Student: The target is the ferric uptake regulation protein: MESSDLRSVGLKVTLPRLKILEMLEHSSTRHLSAEDIYRQLMDGGEDIGLATVYRVLTQFESAGLVTRHHFEGGHAVFELERGGHHDHLVCFSCGRVEEFHDETIEKRQRQLAKDHGFRMTEHSLIIYGECEACQRGETPASKLRPRSAVSQASQHDD

The starting minibinder is: DDDDDFWNFSPEELQDLIEDAEEFFDRFRRRNGGVSRRERREMDEFLAEMRRALRRKARRRRRRRS

Modelled complex:
């Protein structure tokens, strides 16, 4: 279905575009940086250049196929625009992003808009916090955002 | 054309995107101890392309204001 998604937004089908779209669709986190995508493609044996990845993501963003998020404390991440509305939970300790949809929250948002004389047509909600693993201290140190910048530039050249 | 969607940004947005790309490429170089000759060429070509588009959009905006 990836090729029909590209055509629907007016983009020619190319191998780099299909591969990057597939990665975004199948990511368990659904939010990837350009570097994450490049690394995963290389690890999977694809010969897709770094600048090509960035160019494709920018083209996808311009076409409305992906959304770029500049969440606090992190690099930009990209997710597919699926046409369905969803909101986000963001862990500021490790950068974990969770999607959610809650009809009760939407109902309250609609009522609040109505009380102010608006008919709600769209909304977006981002909740920042700390995920369960980080709360318990169980997040691997390699996934935590840097808490201090202690230079460990040992005299190692390689 | 393929580039239409890529260049639908305003001059301000395109400037922000250029800065983001520069930071991304620089961080990548640091993390990997450099880049290949091919990667460097592709990065340079991409940035040059974006800068050319920015100049064209800035000229069009100026003509429209005058």
């Amino acid at each position: 279905m990836e090729s029909s998604d590209l055509r629907s937004v007016g983009l020619k089908v190319t191998l780099p575009r299909l591969k990057i779209l597939e990665m975004l669709e199948h990511s368990s986190t659904r939010h990837l940086s350009a570097e994450d995508i490049y690394r995963q493609l290389m690890d999977g044996g694809e010969d897709i250049g770094l600048a090509t990845v960035y160019r494709v993501l920018t083209q996808f963003e311009s076409a409305g196929l992906v959304t770029r998020h500049h969440f606090e404390g992190g690099h930009a991440v990209f997710e597919l625009e699926r046409g369905g509305h969803h909101d986000h939970l963001v862990c500021f300790s490790c950068g974990r992003v969770e999607e959610f949809h809650d009809e009760t929250i939407e109902k309250r948002q609609r009522q609040l808009a109505k009380d102010h004389g608006f008919r709600m047509t769209e909304h977006s909600l981002i909740i920042y916090g700390e995920c369960e693993a980080c709360q318990r201290g169980e997040t691997p140190a390699s996934k935590l955002r840097p808490r201090s910048a202690v230079s460990q530039a040992s005299q190692h050249d390689d | 054309d393929d580039d239409d969607d890529f260049w639908n940004f305003s001059p301000e947005e395109l400037q922000d995107l250029i800065e983001d790309a520069e930071e991304f490429f620089d961080r990548f170089r640091r993390r990997n101890g450099g880049v290949s000759r091919r990667e460097r060429r592709e990065m340079d070509e991409f940035l040059a392309e974006m800068r050319r588009a920015l100049r064209r959009k800035a000229r069009r905006r100026r003509r429209r204001r005058s």

Tutor: Every structure and effect on binding here is a computed prediction rather than a measurement.

Student: Is predicted binding impaired by D3E+A21L+E39R?

Tutor: Yes, severely, and no reliable bound arrangement emerges. In the starting binder, Asp3 grazes target Gln59, Ala21 rests against target Tyr54, and Glu39 hydrogen-bonds to target Tyr38. Leucine may crowd Tyr54, or arginine may spoil that bond, but the effects can't be separated.

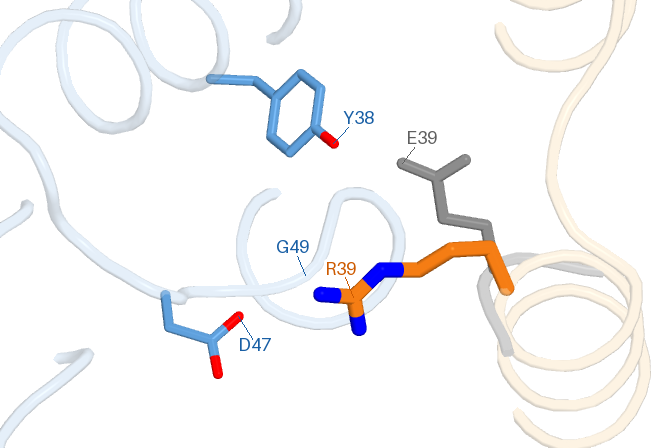
E39R overlaid on the earlier pose near target Tyr38, Asp47 and Gly49, with the old side chain gray, the new one orange and target residues blue. The close-ups each come from a single predicted structure, whose polar contacts are dashed; only those that persist from model to model count as bonds in the text.

Student: Will the target be bound less tightly after D3E alone?

Tutor: No, about equally tightly in the prediction, so the starting design stays. The longer acid makes no lasting contact, while binder Asp5 picks up target Arg55 and Gln59. This points to A21L or E39R as the previous mutant's problem.

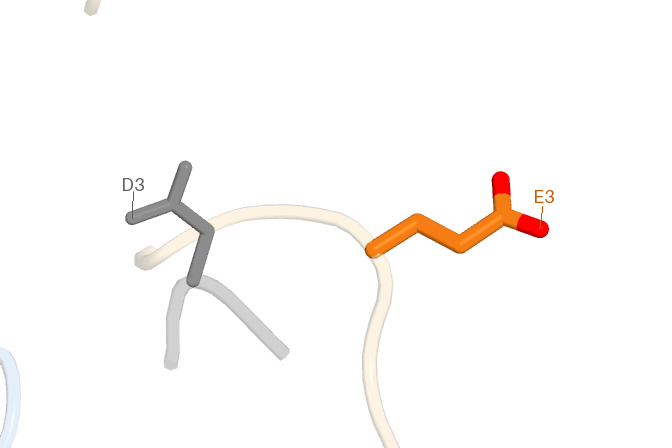
D3E, with no target residue close enough to draw.

Student: Is W7Y predicted to strengthen or weaken binding?

Tutor: To strengthen it, so W7Y is carried forward. Neither ring at this loop position holds a steady contact with the target. Binder Asp5 gains a salt bridge to target Arg55, but it also did so with D3E, to no benefit. The contacts don't explain this gain.

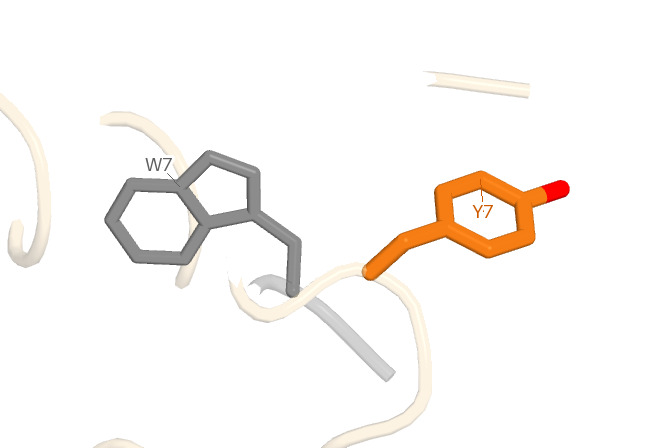
W7Y, with no target residue within drawing range.

Student: Does E42Q+F46Y bring about stronger predicted binding than the best design so far?

Tutor: No, it weakens greatly. Binder Tyr46 keeps phenylalanine's packing against target Tyr54 and Arg55 and adds a hydrogen bond to Thr58. However, binder Gln42 loses glutamate's contacts with target Gly49 and the Leu50 backbone, and binder Arg38 loses its salt bridge to target Asp47. An extra hydrogen bond doesn't guarantee a better interface.

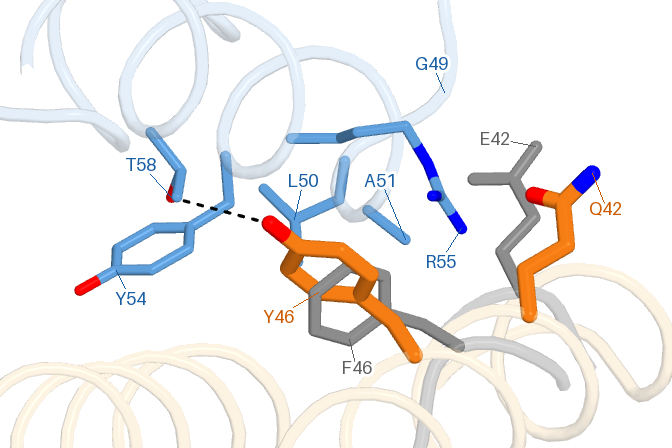
E42Q+F46Y beside target Gly49, Leu50, Tyr54, Arg55 and Thr58.

Student: Is N32Q+F46D a poorer binder than the best design so far?

Tutor: Yes, it is modelled as far poorer, with no dependable placement on the target. Binder Asn32 had hydrogen-bonded to target Glu35 and Arg39, and glutamine may not fit the same geometry. Aspartate at binder position 46 puts a charge where a nonpolar ring lay against target Tyr54 and Arg55, which is plausibly costly.

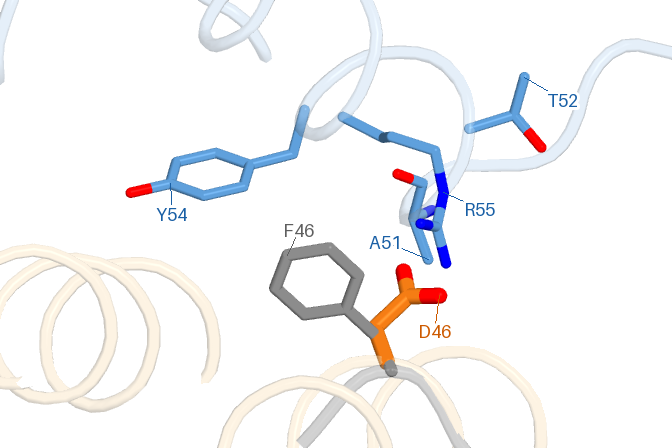
F46D overlaid on the earlier pose near target Ala51, Tyr54 and Arg55.

Student: Would L17Y+E39R be considered affinity-maturing?

Tutor: No, predicted affinity erodes sharply and the docking becomes uncertain. Leu17, on the binder's first helix, sits against target Tyr54 and Thr58, where tyrosine may be too bulky. E39R again removes the glutamate that bonds to target Tyr38, making it a repeat suspect, though still not an isolated one.

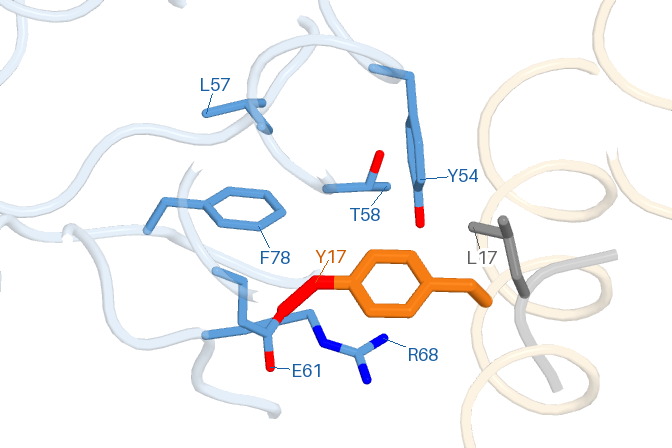
L17Y among target Tyr54, Thr58, Glu61 and Arg68.

Student: Is binding impaired by E39D+F46G?

Tutor: Yes, heavily, according to the prediction, which settles on no trustworthy complex. The shorter binder Asp39 may fail to reach target Tyr38. Glycine at position 46 removes the side chain that covered target Tyr54 and Arg55, and may also loosen the binder's second helix.

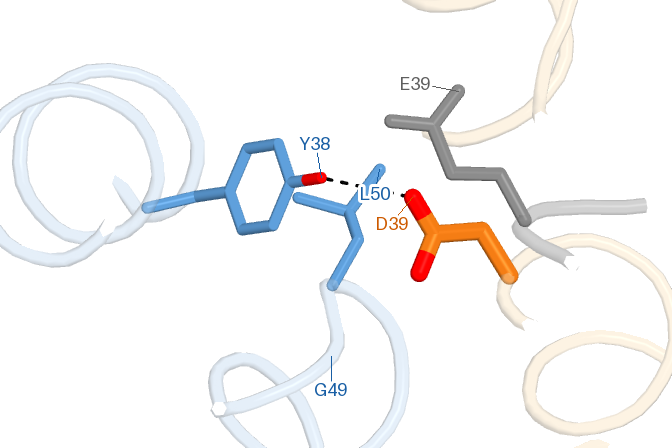
E39D near target Tyr38, Gly49 and Leu50.

Student: Will the target be bound less tightly after L17V+M43F?

Tutor: No, more tightly in the model, and both edits are kept. Binder Val17 still touches target Thr58, though it gives up Tyr54. Binder Met43 only brushed target Leu50 and Ala51, whereas Phe43 nestles against both and reaches Tyr54. Better coverage of this hydrophobic patch is a likely reason, although neither edit appears alone.

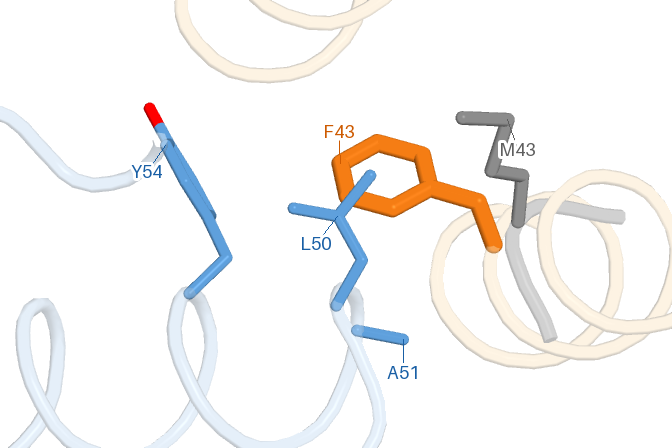
M43F beside target Leu50, Ala51 and Tyr54.

Student: Is D1G+R27D predicted to strengthen or weaken binding?

Tutor: Neither; it stays about the same, so these edits are left behind. Binder position 1 has no stable contact either way. Binder Asp27 keeps a hydrogen bond to target His75 and removes a positive charge near target Arg145, but loses arginine's packing on Gly74 and His75. Those effects may cancel.

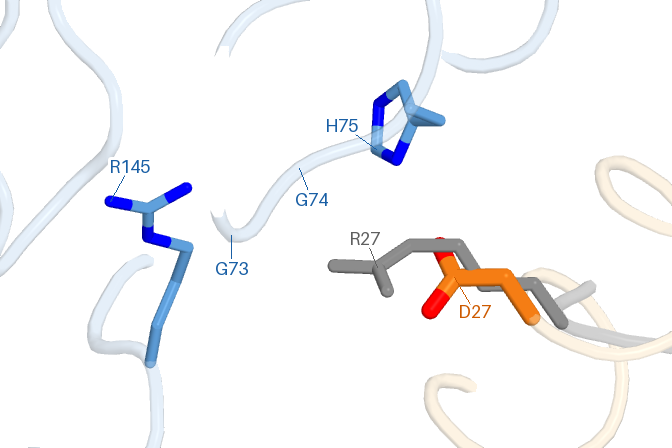
R27D near target Gly74, His75 and Arg145.

Student: Does D16R+F24L bring about stronger binding than the best design so far?

Tutor: Yes, stronger binding is predicted, and both edits stay. Binder Leu24 retains phenylalanine's contacts with target Ala34, Leu50 and Tyr54 and adds Glu35, so this spot seems not to need a ring. Binder Arg16 just reaches target His70, where aspartate had no steady partner. The binder's opening loop also gains hydrogen bonds to target Ser62. Either edit could be responsible.

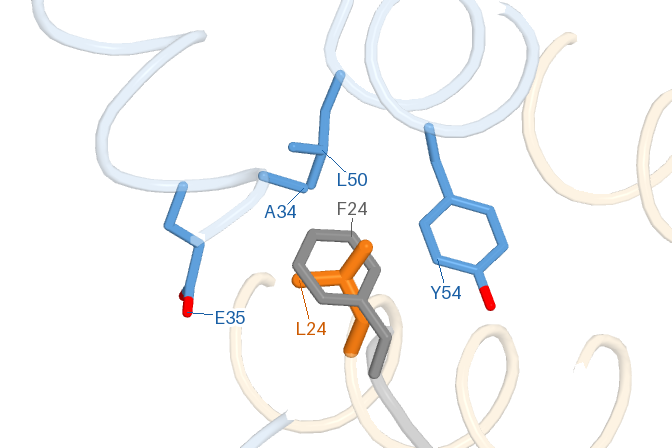
F24L among target Ala34, Glu35, Leu50 and Tyr54.

Student: Is F6Y+F9S+E42F a poorer binder than the best design so far?

Tutor: Yes, far poorer by prediction, and its position on the target is unresolved. Binder Phe6 had covered target Thr58 and Gln59, and Phe9 had covered Thr58, Glu61 and Ser62. Serine removes most of one anchor and tyrosine makes the other more polar, perhaps freeing the loop. Binder Phe42 also adds bulk where glutamate skimmed target Gly49 and Ala51.

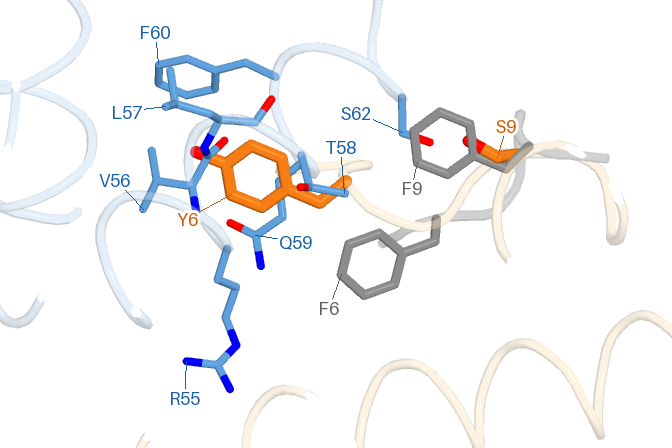
F6Y+F9S overlaid on the earlier pose near target Thr58, Gln59 and Ser62.

Student: Would V17A+D20T be considered affinity-maturing?

Tutor: No, computed affinity drops steeply. Binder Val17 by now lies against both target Tyr54 and Thr58, while alanine keeps only the backbone hydrogen bond to Tyr54. Binder Thr20 touches Tyr54 but forfeits aspartate's salt bridge to target Arg68 and hydrogen bond to His70. Both losses could matter.

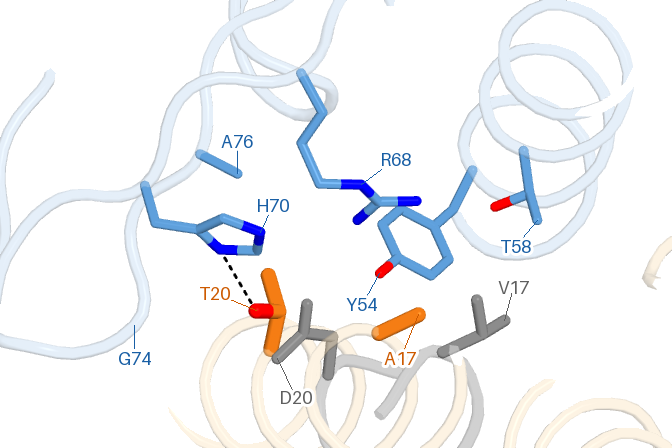
V17A+D20T near target Tyr54, Thr58, Arg68 and His70.

Student: Is binding impaired by F46S+E49P?

Tutor: Yes, drastically in the prediction, which finds no convincing way to seat the binder. Small, polar Ser46 replaces the binder's nonpolar contact with target Tyr54 and Arg55. Proline removes binder Glu49's salt bridge to Arg55 and probably distorts the second helix.

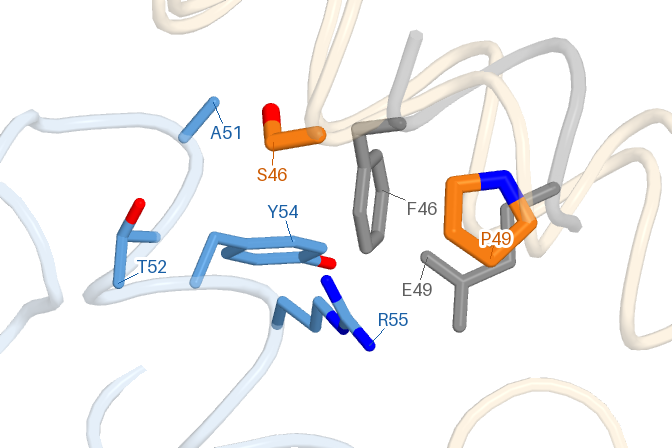
F46S+E49P near target Ala51, Tyr54 and Arg55.

Student: Will the target be bound less tightly after D5E+R38M?

Tutor: No, it is expected to be held about as tightly, and neither edit is adopted. Binder Glu5 keeps the contacts with target Gln59 and Ser62 and adds a salt bridge to Arg17. Binder Met38 loses arginine's salt bridge to target Asp47. One ion pair may offset the other.

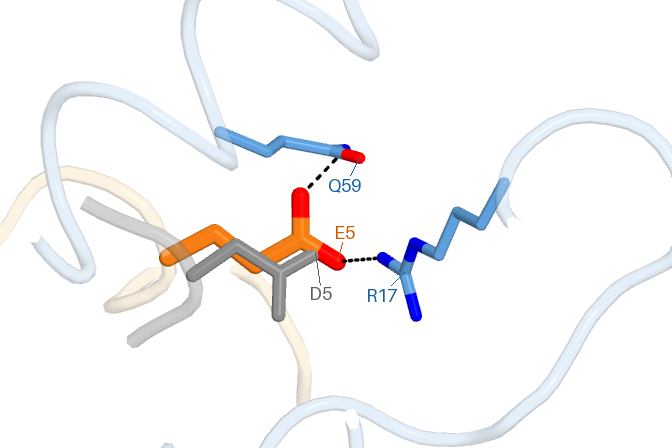
D5E beside target Arg17 and Gln59.

Student: Is D4A+F46V+K57A predicted to strengthen or weaken binding?

Tutor: To strengthen it, and all three are carried forward. Binder positions 4 and 57 make no lasting target contact before or after. Binder Val46 leaves target Tyr54 and sits against Ala51 and Arg55, while binder Met50 gains contact with Tyr54 and Thr58. Valine may make room for methionine while staying nonpolar, unlike aspartate or serine, though the two alanines could contribute too.

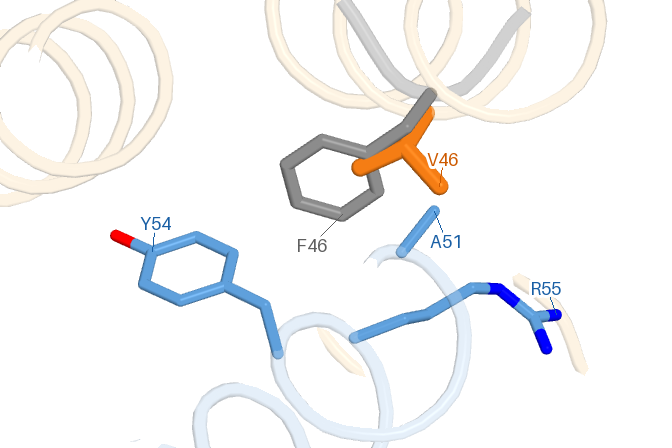
F46V beside target Ala51, Tyr54 and Arg55.

Student: Does E23T+R38Y+E42I bring about stronger binding than the best design so far?

Tutor: No, predicted binding is much weaker, with no well-defined complex. Binder Arg38 had paired with target Asp47, while binder Glu23 lightly touched target His75, and Glu42 grazed Gly49 and Ala51. Losing that salt bridge was tolerated with D5E+R38M, so the old contacts don't fully explain this result.

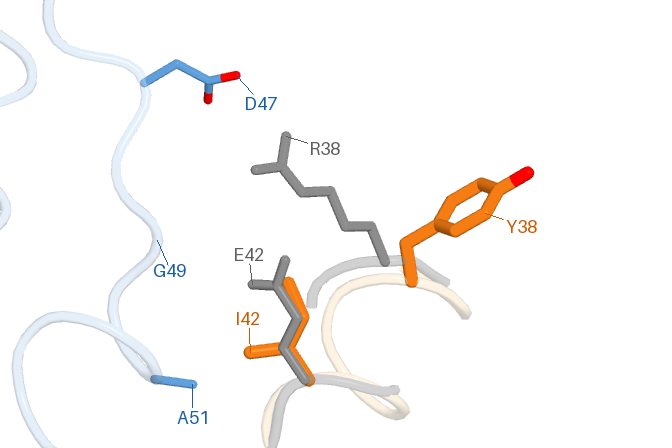
R38Y+E42I overlaid on the earlier pose near target Asp47, Gly49 and Ala51.

Student: Which design is best overall?

Tutor: The one carrying D4A+W7Y+D16R+L17V+F24L+M43F+F46V+K57A. It is predicted to bind far better than the start, with a confidently modelled interface.

Its sequence is: DDDADFYNFSPEELQRVIEDAEELFDRFRRRNGGVSRRERREFDEVLAEMRRALRRAARRRRRRRS

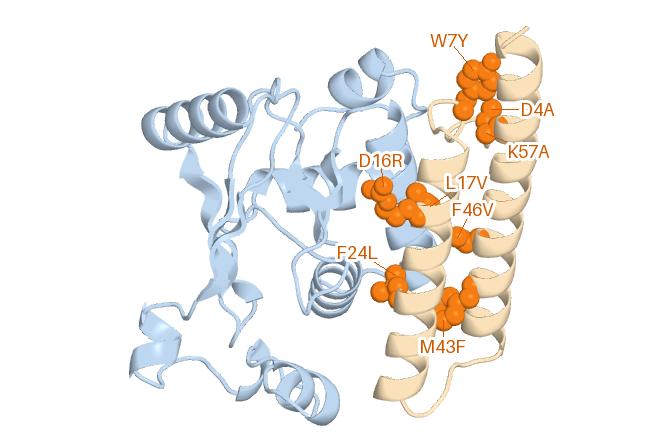
The final complex, with the target pale blue, the binder pale orange and side chains that differ from the start as orange spheres.

Student: What does this target want from a binder?

Tutor: The predictions favor nonpolar coverage of target Leu50, Ala51, Tyr54 and Thr58. The binder supplies it with small Ala21, medium-sized Val17, Leu24, Val46 and Met50, and aromatic Phe25, Phe28 and Phe43. Loop residues Phe6 and Phe9 extend it toward target Gln59 and Ser62. Fit seems to matter more than bulk, since improved mutants include both larger and smaller side chains.

Around that core, they favor complementary charges. Binder Asp5, Asp20 and Glu49 meet target Arg17, Arg68 and Arg55, respectively. Binder Arg27 and Arg31 meet target Glu35, and Arg38 meets Asp47, although positions 27 and 38 tolerate some change.

They disfavor mutants with polar residues or glycine at binder position 46, tyrosine or alanine at 17, proline in the second helix, or the loss of Phe9 or Asp20. Every mutant replacing binder Glu39 or Glu42 also fares much worse. All of these warnings come from combined edits, so they mark likely risks rather than isolated causes.